Target, a bulb-type lectin domain-containing protein from unclassified Theionarchaea (possibly a single domain of it): MSKRNGIEYVMFLCMVISIGCISQEGASKLDADSLVATDSHLYVAEGRVMCLDWEGNIVWETPKLGSSGMVFLGDAIFATTYDKPQRTGGIVFLNCEGEILWQKEIGLIRESGISDSSELLAAGSREGVLWAFSRNGDVLWKYDNHAQIG

Starting minibinder, 74 residues: SYDRLFRDVDVVLEFLKEKHGASEEELDEVFREFLDYLDSPAAEGESRIELFRIFLRIADRLVLEPRRRRERRQ

Backbone model:
Amino acid sequence: MSKRNGIEYVMFLCMVISIGCISQEGASKLDADSLVATDSHLYVAEGRVMCLDWEGNIVWETPKLGSSGMVFLGDAIFATTYDKPQRTGGIVFLNCEGEILWQKEIGLIRESGISDSSELLAAGSREGVLWAFSRNGDVLWKYDNHAQIG
Amino acid sequence: SYDRLFRDVDVVLEFLKEKHGASEEELDEVFREFLDYLDSPAAEGESRIELFRIFLRIADRLVLEPRRRRERRQ
Repeated sequence: MSKRNGIEYVMFLCMVISIGCISQEGASKLDADSLVATDSHLYVAEGRVMCLDWEGNIVWETPKLGSSGMVFLGDAIFATTYDKPQRTGGIVFLNCEGEILWQKEIGLIRESGISDSSELLAAGSREGVLWAFSRNGDVLWKYDNHAQIG
Repeated sequence: SYDRLFRDVDVVLEFLKEKHGASEEELDEVFREFLDYLDSPAAEGESRIELFRIFLRIADRLVLEPRRRRERRQ
């Protein structure tokens, strides 16, 4: 890793670690955005991700994803997933038409967020693994206290 | 319970206030009409999302539709 990338990496890691620490040390704000309102539509995460219009019609809905929360990016939705029978989970990235652009099975999610520029999507698993993704679903980095150098 | 429902209602009321300038009287009327619906037989057995969809229709009728109508006349 270059020295320049290392410094930026550490700064982003501290941000994602802070998200995880908040989840472990205080009242969890996991999925504070279970509902997002815009001028034209409302987006709801309640097992499925749904888009409603202001007349209460369902414009679209996803399959069952186990989603309980989401981060709205203006043009896309970064949501959690959960498969209760298998006790697995992860994240999913949707456009505003309800299409799944990509999905990752990375374990049960405790916290999620985005960088100020919306170019980094962060998720902290309950196992303590911190993930960062690009909007295209590429893993930018991860930090895993349990993935010892082995 | 109705905890999630009323959190979602509060999000919408705040949106109407901040983005559309809804008066406290308009917001009170929306909320009061929704509570009246919740007390009625029609609300019995309905899911949380169905109740929320009814709330949105009340909000649209009392706050947003009149504003759209005025904008069309200008």

The site lies mostly on strands and loops. Target Leu35, Leu42, Met50, Leu52 and Trp54 offer nonpolar surface, with acidic Asp39, Glu46 and Glu55 nearby, and the binder faces them with helices 1 and 3. All structures and binding outcomes here are computed, and none has been checked by experiment. Each design is compared with the parent sequence, the best one so far.

Design 1 changes binder aspartate 8 to asparagine and lysine 19 to serine, both in helix 1. Asp8 rests on target Leu35, and Lys19 grazes target Asp39. Predicted affinity after these replacements is about unchanged. Asn8 adds hydrogen bonds to target Ser34 and Glu46, but binder Arg4 loses its bonds to the target backbone, so the effects may cancel.

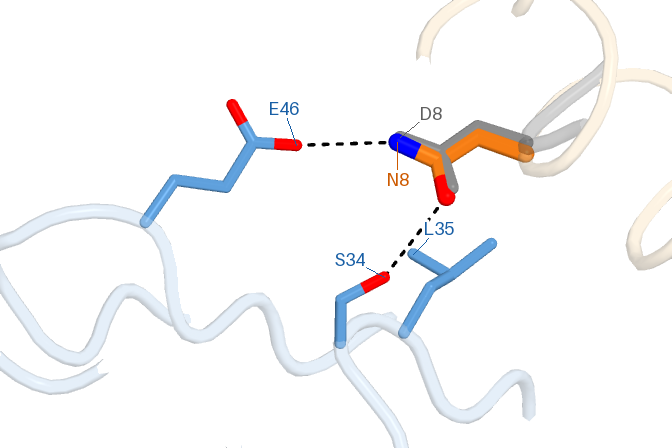
Aspartate 8 to asparagine, with the old side chain gray, the new one orange, and target Ser34, Leu35 and Glu46 blue. Each close-up shows one of several predicted models, with close polar atoms joined by dashes; the text goes by what most predictions agree on, which may be fewer bonds.

Design 2 changes phenylalanine 52 to tyrosine and aspartate 60 to asparagine in helix 3. Phe52 lies against target Leu35 and Leu52, and Asp60 against target Trp54. Think of the pair as neutral for predicted binding. Tyr52 trades target Leu52 for Val44, while Asn60 stays on the tryptophan, suggesting comparable packing.

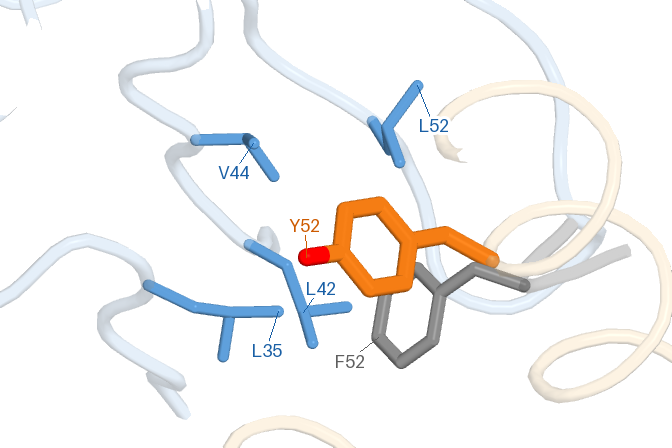
Phenylalanine 52 to tyrosine, with target Leu35, Leu42, Val44 and Leu52.

Design 3 changes valine 12 to tyrosine and leucine 56 to histidine. Both original residues touch target Trp54, and Leu56 also meets target Leu42, Leu52 and Gly56. The replacements sharply reduce predicted affinity. No reliable binding pose emerges. Crowding at 12 or a polar ring among the target leucines could be responsible.

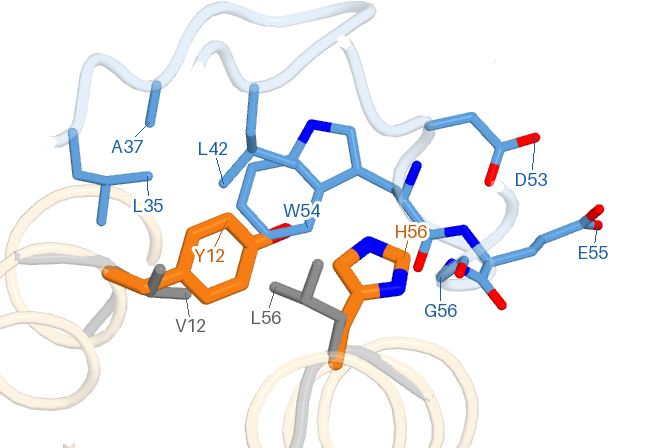
Leucine 56 to histidine and valine 12 to tyrosine, overlaid on the parent pose near target Leu35, Leu42 and Trp54.

Design 4 changes phenylalanine 15 to tyrosine, arginine 48 to serine and leucine 56 to isoleucine. Phe15 spans target Ala37, Thr38, Asp39 and Trp54, Arg48 forms a salt bridge with target Glu46, and Leu56 occupies the nonpolar patch. Modelled affinity stays about level. Tyr15 hydrogen-bonds to target Thr38 and Asp39, while Ile56 keeps only target Leu42 and Trp54. Binder Arg4 takes over the bridge that Ser48 cannot make, perhaps compensating.

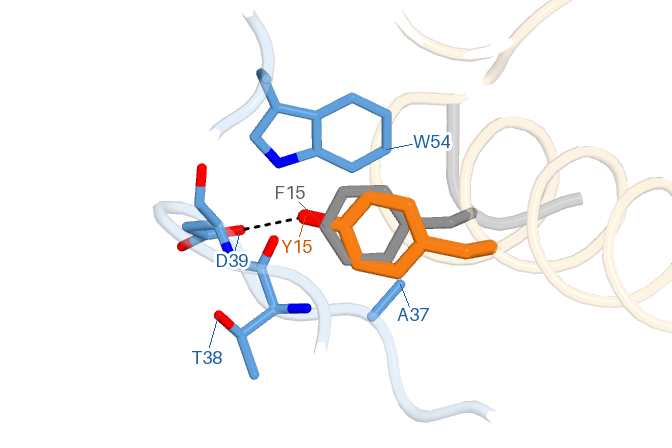
Phenylalanine 15 to tyrosine, with target Ala37, Thr38, Asp39 and Trp54.

Design 5 changes arginine 4 to phenylalanine and leucine 56 to phenylalanine. Arg4 hydrogen-bonds to the backbone of target Ser34 and Ala45, while Leu56 sits against target Leu42 and Leu52. This is a large downgrade to predicted binding. The binder cannot be placed with confidence, possibly because those bonds are gone or the ring at 56 is too bulky.

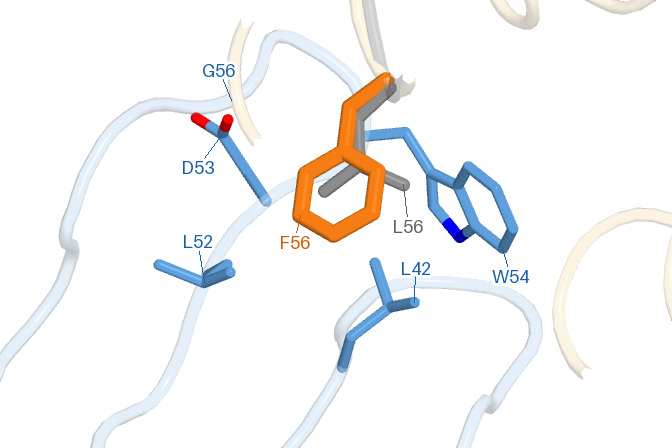
Leucine 56 to phenylalanine, overlaid on the parent pose near target Leu42, Leu52 and Trp54.

Design 6 changes arginine 4 to alanine and again leucine 56 to phenylalanine, affecting the same backbone bonds and nonpolar patch. The replacements greatly reduce expected affinity, and the pose is again uncertain. A ring at 4 is therefore not needed for the loss. Crowding at 56 is plausible, although both designs also remove Arg4.

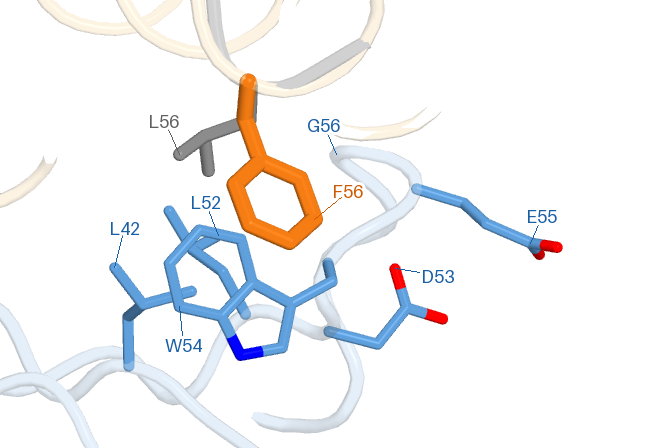
Leucine 56 to phenylalanine, superimposed on the parent pose beside target Leu42, Leu52, Trp54 and Glu55.

Design 7 changes arginine 4 to tyrosine, lysine 19 to aspartate and arginine 57 to histidine. The arginines bond to the target backbone, Arg4 at Ser34 and Ala45 and Arg57 at Glu55, while Lys19 brushes target Asp39. Predicted affinity afterward is reduced. Tyr4 finds no lasting partner, His57 makes only glancing contact, and Asp19 sits near target Asp39. Lost hydrogen bonds and charge repulsion may both contribute.

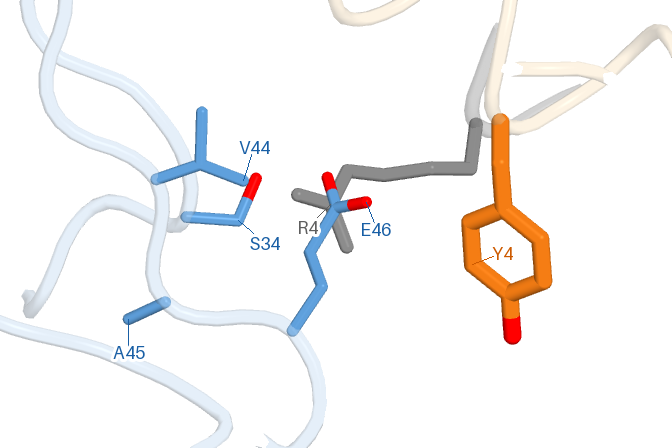
Arginine 4 to tyrosine, with target Ser34, Val44, Ala45 and Glu46.

Design 8 changes phenylalanine 15 to leucine and arginine 53 to methionine. Phe15 covers target Ala37 through Asp39 and Trp54. Arg53 bonds to the backbone of target Gly56 and leans on target Ile58. Consider this a major downgrade to modelled binding. No dependable pose results. Methionine cannot donate that hydrogen bond and leucine offers less surface, so either could matter.

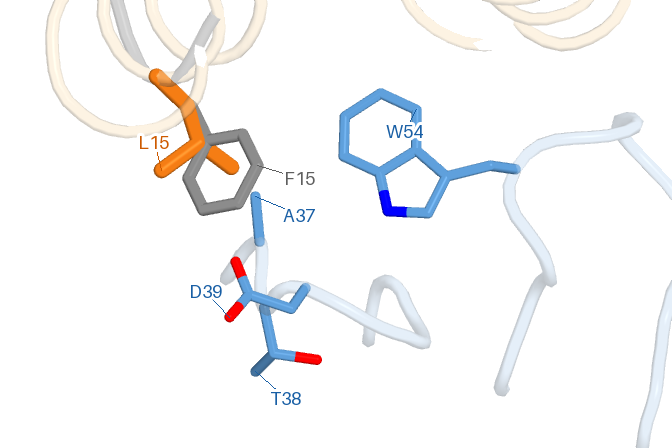
Phenylalanine 15 to leucine, overlaid on the parent pose near target Ala37, Thr38, Asp39 and Trp54.

Design 9 changes glutamate 14 to aspartate, phenylalanine 15 to histidine and arginine 48 to threonine. Glu14 has no regular partner, Phe15 reaches from target Ala37 to Trp54, and Arg48 pairs with target Glu46. The replacements are roughly neutral for predicted affinity. His15 keeps only target Trp54, and Thr48 scarcely reaches the glutamate. Neither the wider contacts at 15 nor the salt bridge appears essential.

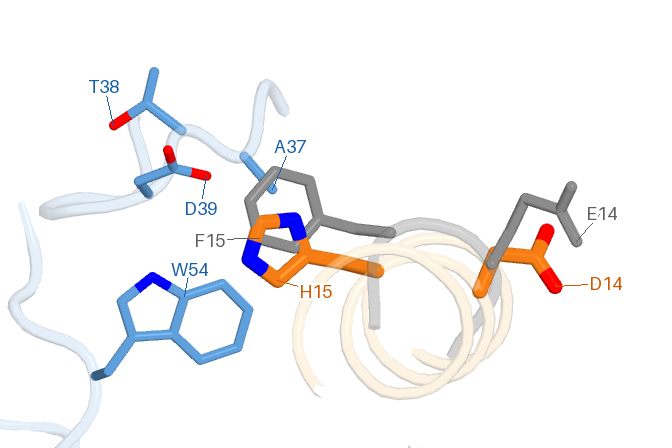
Phenylalanine 15 to histidine and glutamate 14 to aspartate, with target Ala37, Thr38, Asp39 and Trp54.

Design 10 changes valine 11 to alanine, histidine 20 to asparagine and arginine 57 to glutamate. Val11 touches target Leu35, His20 skims target Asp39, and Arg57 bonds to the backbone of target Glu55. Computed affinity falls steeply, and no credible pose is found. Alanine may leave the leucine poorly covered, and Glu57 may repel the acidic target loop.

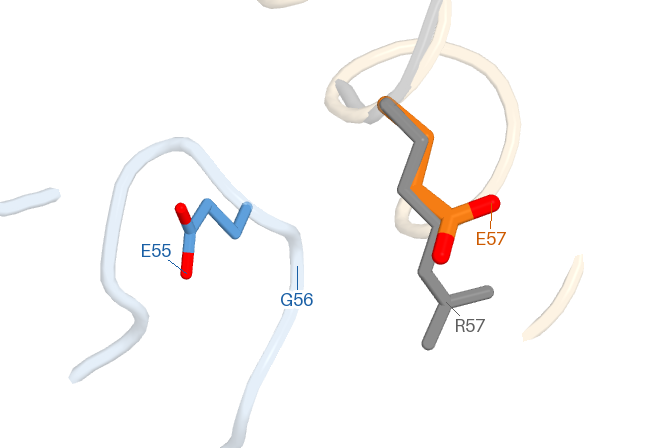
Arginine 57 to glutamate, overlaid on the parent pose near target Glu55 and Gly56.

Design 11 changes phenylalanine 15 to leucine and lysine 19 to alanine. Both original residues reach target Asp39, the lysine only faintly. Think of this as a large downgrade to expected binding. Leu15 touches only target Trp54, Ala19 has no stable contact, and binder Arg57 loses its backbone bond. Since His15 has equally limited reach in design 9, reach alone does not explain the drop.

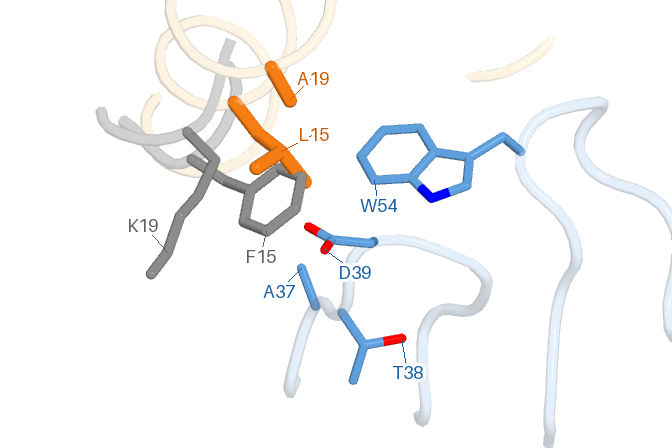
Phenylalanine 15 to leucine and lysine 19 to alanine, with target Ala37, Thr38, Asp39 and Trp54.

Design 12 changes arginine 4 to lysine and phenylalanine 15 to leucine, altering the partner of target Ser34 and Ala45 and the ring beside target Trp54. The replacements reduce predicted affinity. Lys4 hydrogen-bonds to target Ser34, and Leu15 again keeps only the tryptophan. A new salt bridge from binder Lys19 to target Asp39 may make this loss milder than in design 11.

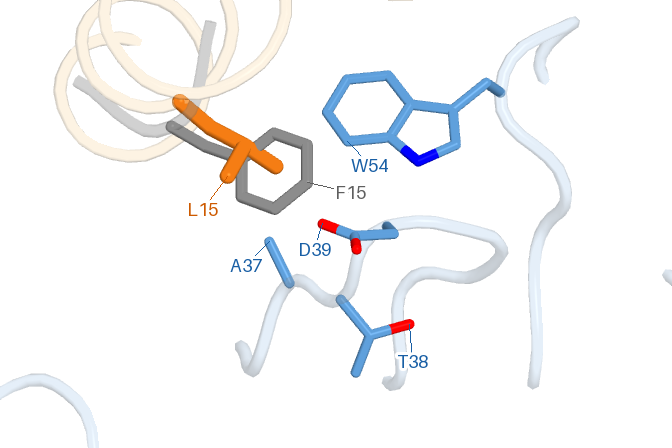
Phenylalanine 15 to leucine, beside target Ala37, Thr38, Asp39 and Trp54.

Design 13 changes phenylalanine 15 to leucine, phenylalanine 52 to glutamate and leucine 64 to isoleucine. Phe15 and Leu64 contact target Trp54, while Phe52 covers target Leu35 and Leu52. Predicted affinity is much lower, with no trustworthy pose. Burying a carboxylate among leucines is probably costly, though the accompanying replacements prevent assigning blame.

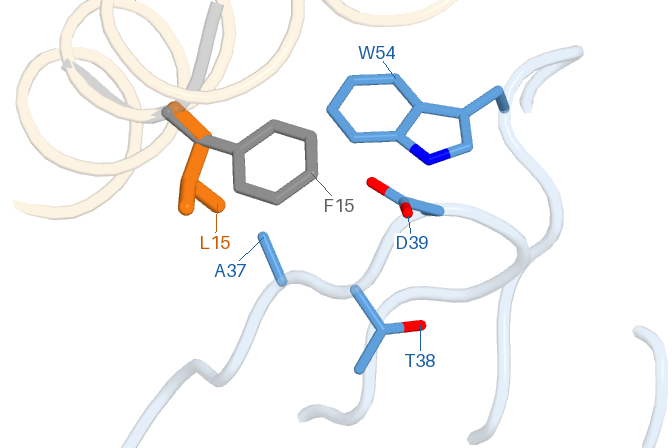
Phenylalanine 15 to leucine, superimposed on the parent pose beside target Ala37, Thr38, Asp39 and Trp54.

Design 14, still built on the starting sequence, changes aspartate 8 to tyrosine and leucine 64 to tyrosine. Asp8 touches target Leu35, and Leu64 target Trp54. Count this as an upgrade to predicted binding. Tyr8 lies across target Ser34, Leu35, Val44 and Glu46, hydrogen-bonding to the serine and glutamate, while Tyr64 stays on the tryptophan. Wider packing and less negative charge at 8 may explain the gain, though neither replacement is tested alone. Both enter the parent sequence.

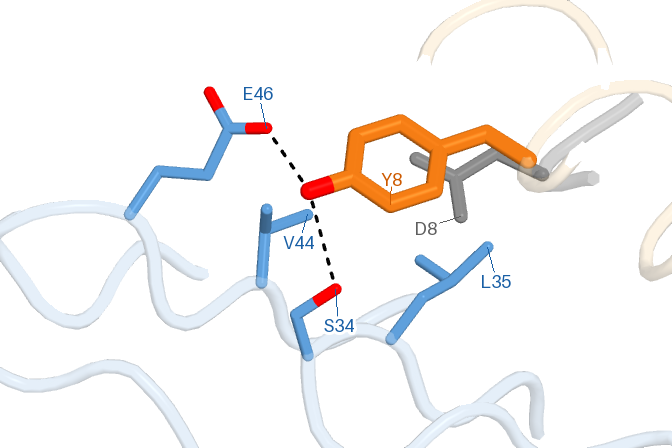
Aspartate 8 to tyrosine, with target Ser34, Leu35, Val44 and Glu46.

Design 15 changes valine 11 to glutamine, glutamate 18 to arginine and tyrosine 64 to asparagine. Val11 meets target Leu35, Glu18 has no consistent contact, and Tyr64 meets target Trp54. The replacements are about neutral for modelled affinity and are not kept. Gln11 retains the packing and bonds to the backbone of target Leu35, Arg18 remains unengaged, and Asn64 hardly reaches the tryptophan. Gains and losses may balance.

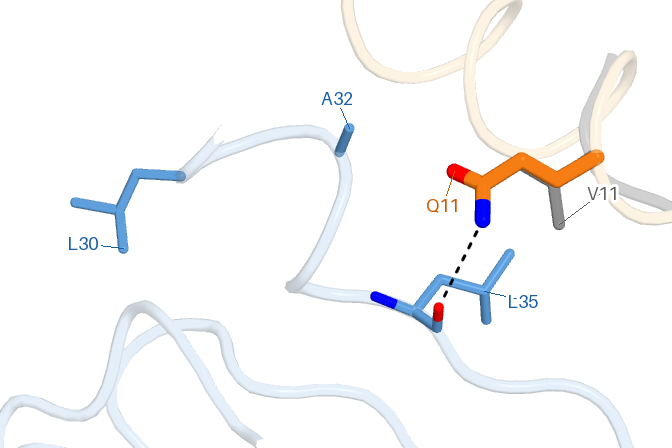
Valine 11 to glutamine, with target Leu30, Ala32 and Leu35.

Design 16 changes phenylalanine 15 to histidine, isoleucine 54 to threonine and tyrosine 64 back to leucine. Phe15 and Tyr64 share target Trp54, while binder Ile54 has no lasting target contact. Predicted affinity improves, and this becomes the parent sequence. His15 and Leu64 both rest on the tryptophan, and binder Arg68 gains a salt bridge to target Glu55. That bridge may help, but it also appears in design 11, so the contacts leave the gain largely unexplained.

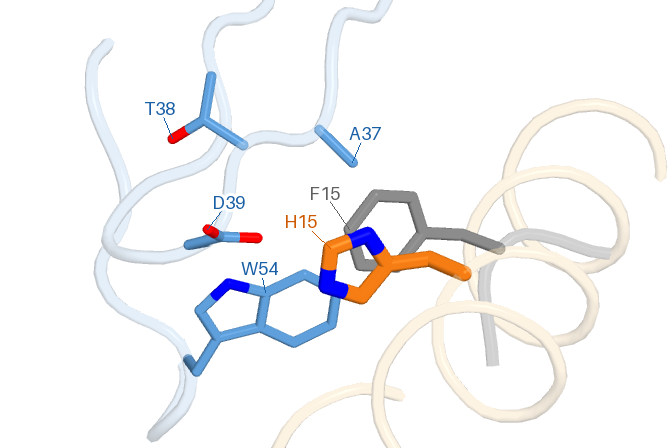
Phenylalanine 15 to histidine, with target Ala37, Thr38, Asp39 and Trp54.

Design 17 changes valine 12 to methionine and arginine 68 to glutamine. Val12 touches target Trp54, and Arg68 pairs with target Glu55. This is a severe downgrade to computed binding. Met12 still meets the tryptophan, but the salt bridge disappears and binder Leu56 loses target Leu52 and Trp54. The longer methionine may disturb neighbouring packing, adding to the loss of charge.

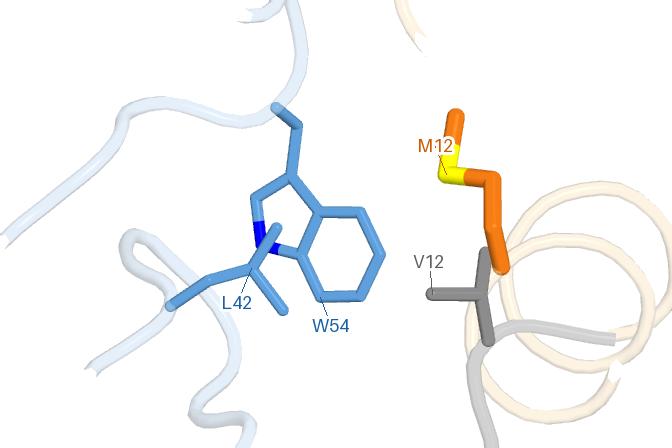
Valine 12 to methionine, with target Leu42 and Trp54.

Design 18 changes tyrosine 8 to glutamate, arginine 48 to lysine and phenylalanine 52 to tyrosine. Tyr8 and Arg48 both engage target Glu46, and Phe52 covers target Leu35, Leu42 and Leu52. The replacements strongly reduce predicted affinity, leaving no convincing pose. Glu8 plausibly gives up the ring's packing and repels target Glu46, although the starting design tolerates an acid here and the other replacements may contribute.

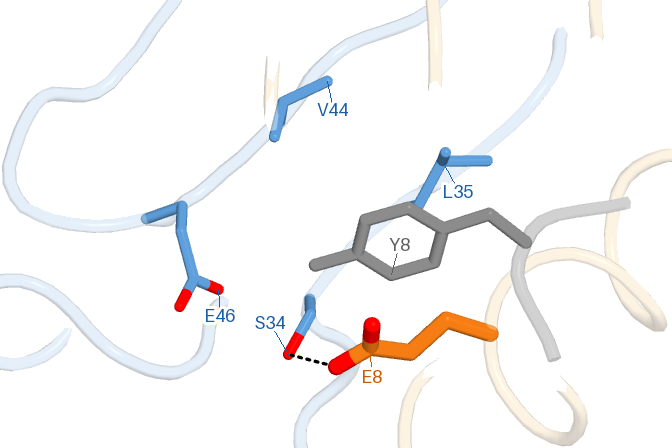
Tyrosine 8 to glutamate, with target Ser34, Leu35, Val44 and Glu46.

The best overall is design 16: SYDRLFRYVDVVLEHLKEKHGASEEELDEVFREFLDYLDSPAAEGESRIELFRTFLRIADRLVLEPRRRRERRQ

It carries aspartate 8 to tyrosine, phenylalanine 15 to histidine and isoleucine 54 to threonine. Its interface is modelled with confidence, and its predicted binding is far better than that of the starting design.

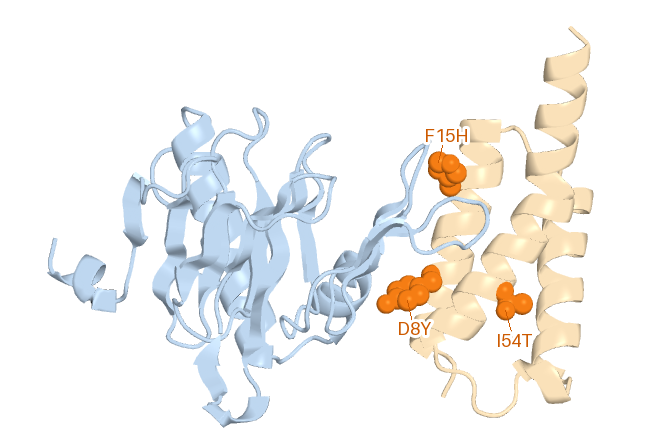
The final complex, with the target pale blue, the binder pale orange and side chains that differ from the start as orange spheres.

The predictions favor a closely fitted nonpolar core: binder Phe52 and Leu56 on target Leu42 and Leu52, Val11 on target Leu35, and Val12 and Leu64 on target Trp54. They favor tyrosine at binder position 8, where it can both pack and hydrogen-bond to target Ser34 and Glu46. Position 15 seems to need a flat ring against the tryptophan, since phenylalanine, tyrosine and histidine are tolerated while every design with leucine fares worse. Around the core, the best model pairs binder Arg4 and Arg7 with target Asp31, Arg48 with target Glu46, Arg68 with target Glu55, and Arg53 with the backbone of target Gly56. Binder positions 48 and 64 appear fairly permissive.

The predictions disfavor designs with rings at binder position 56, larger residues at 12, a charge at 52, or new acids facing the target's acidic rim. Because every design combines replacements, these preferences for single positions remain inferences.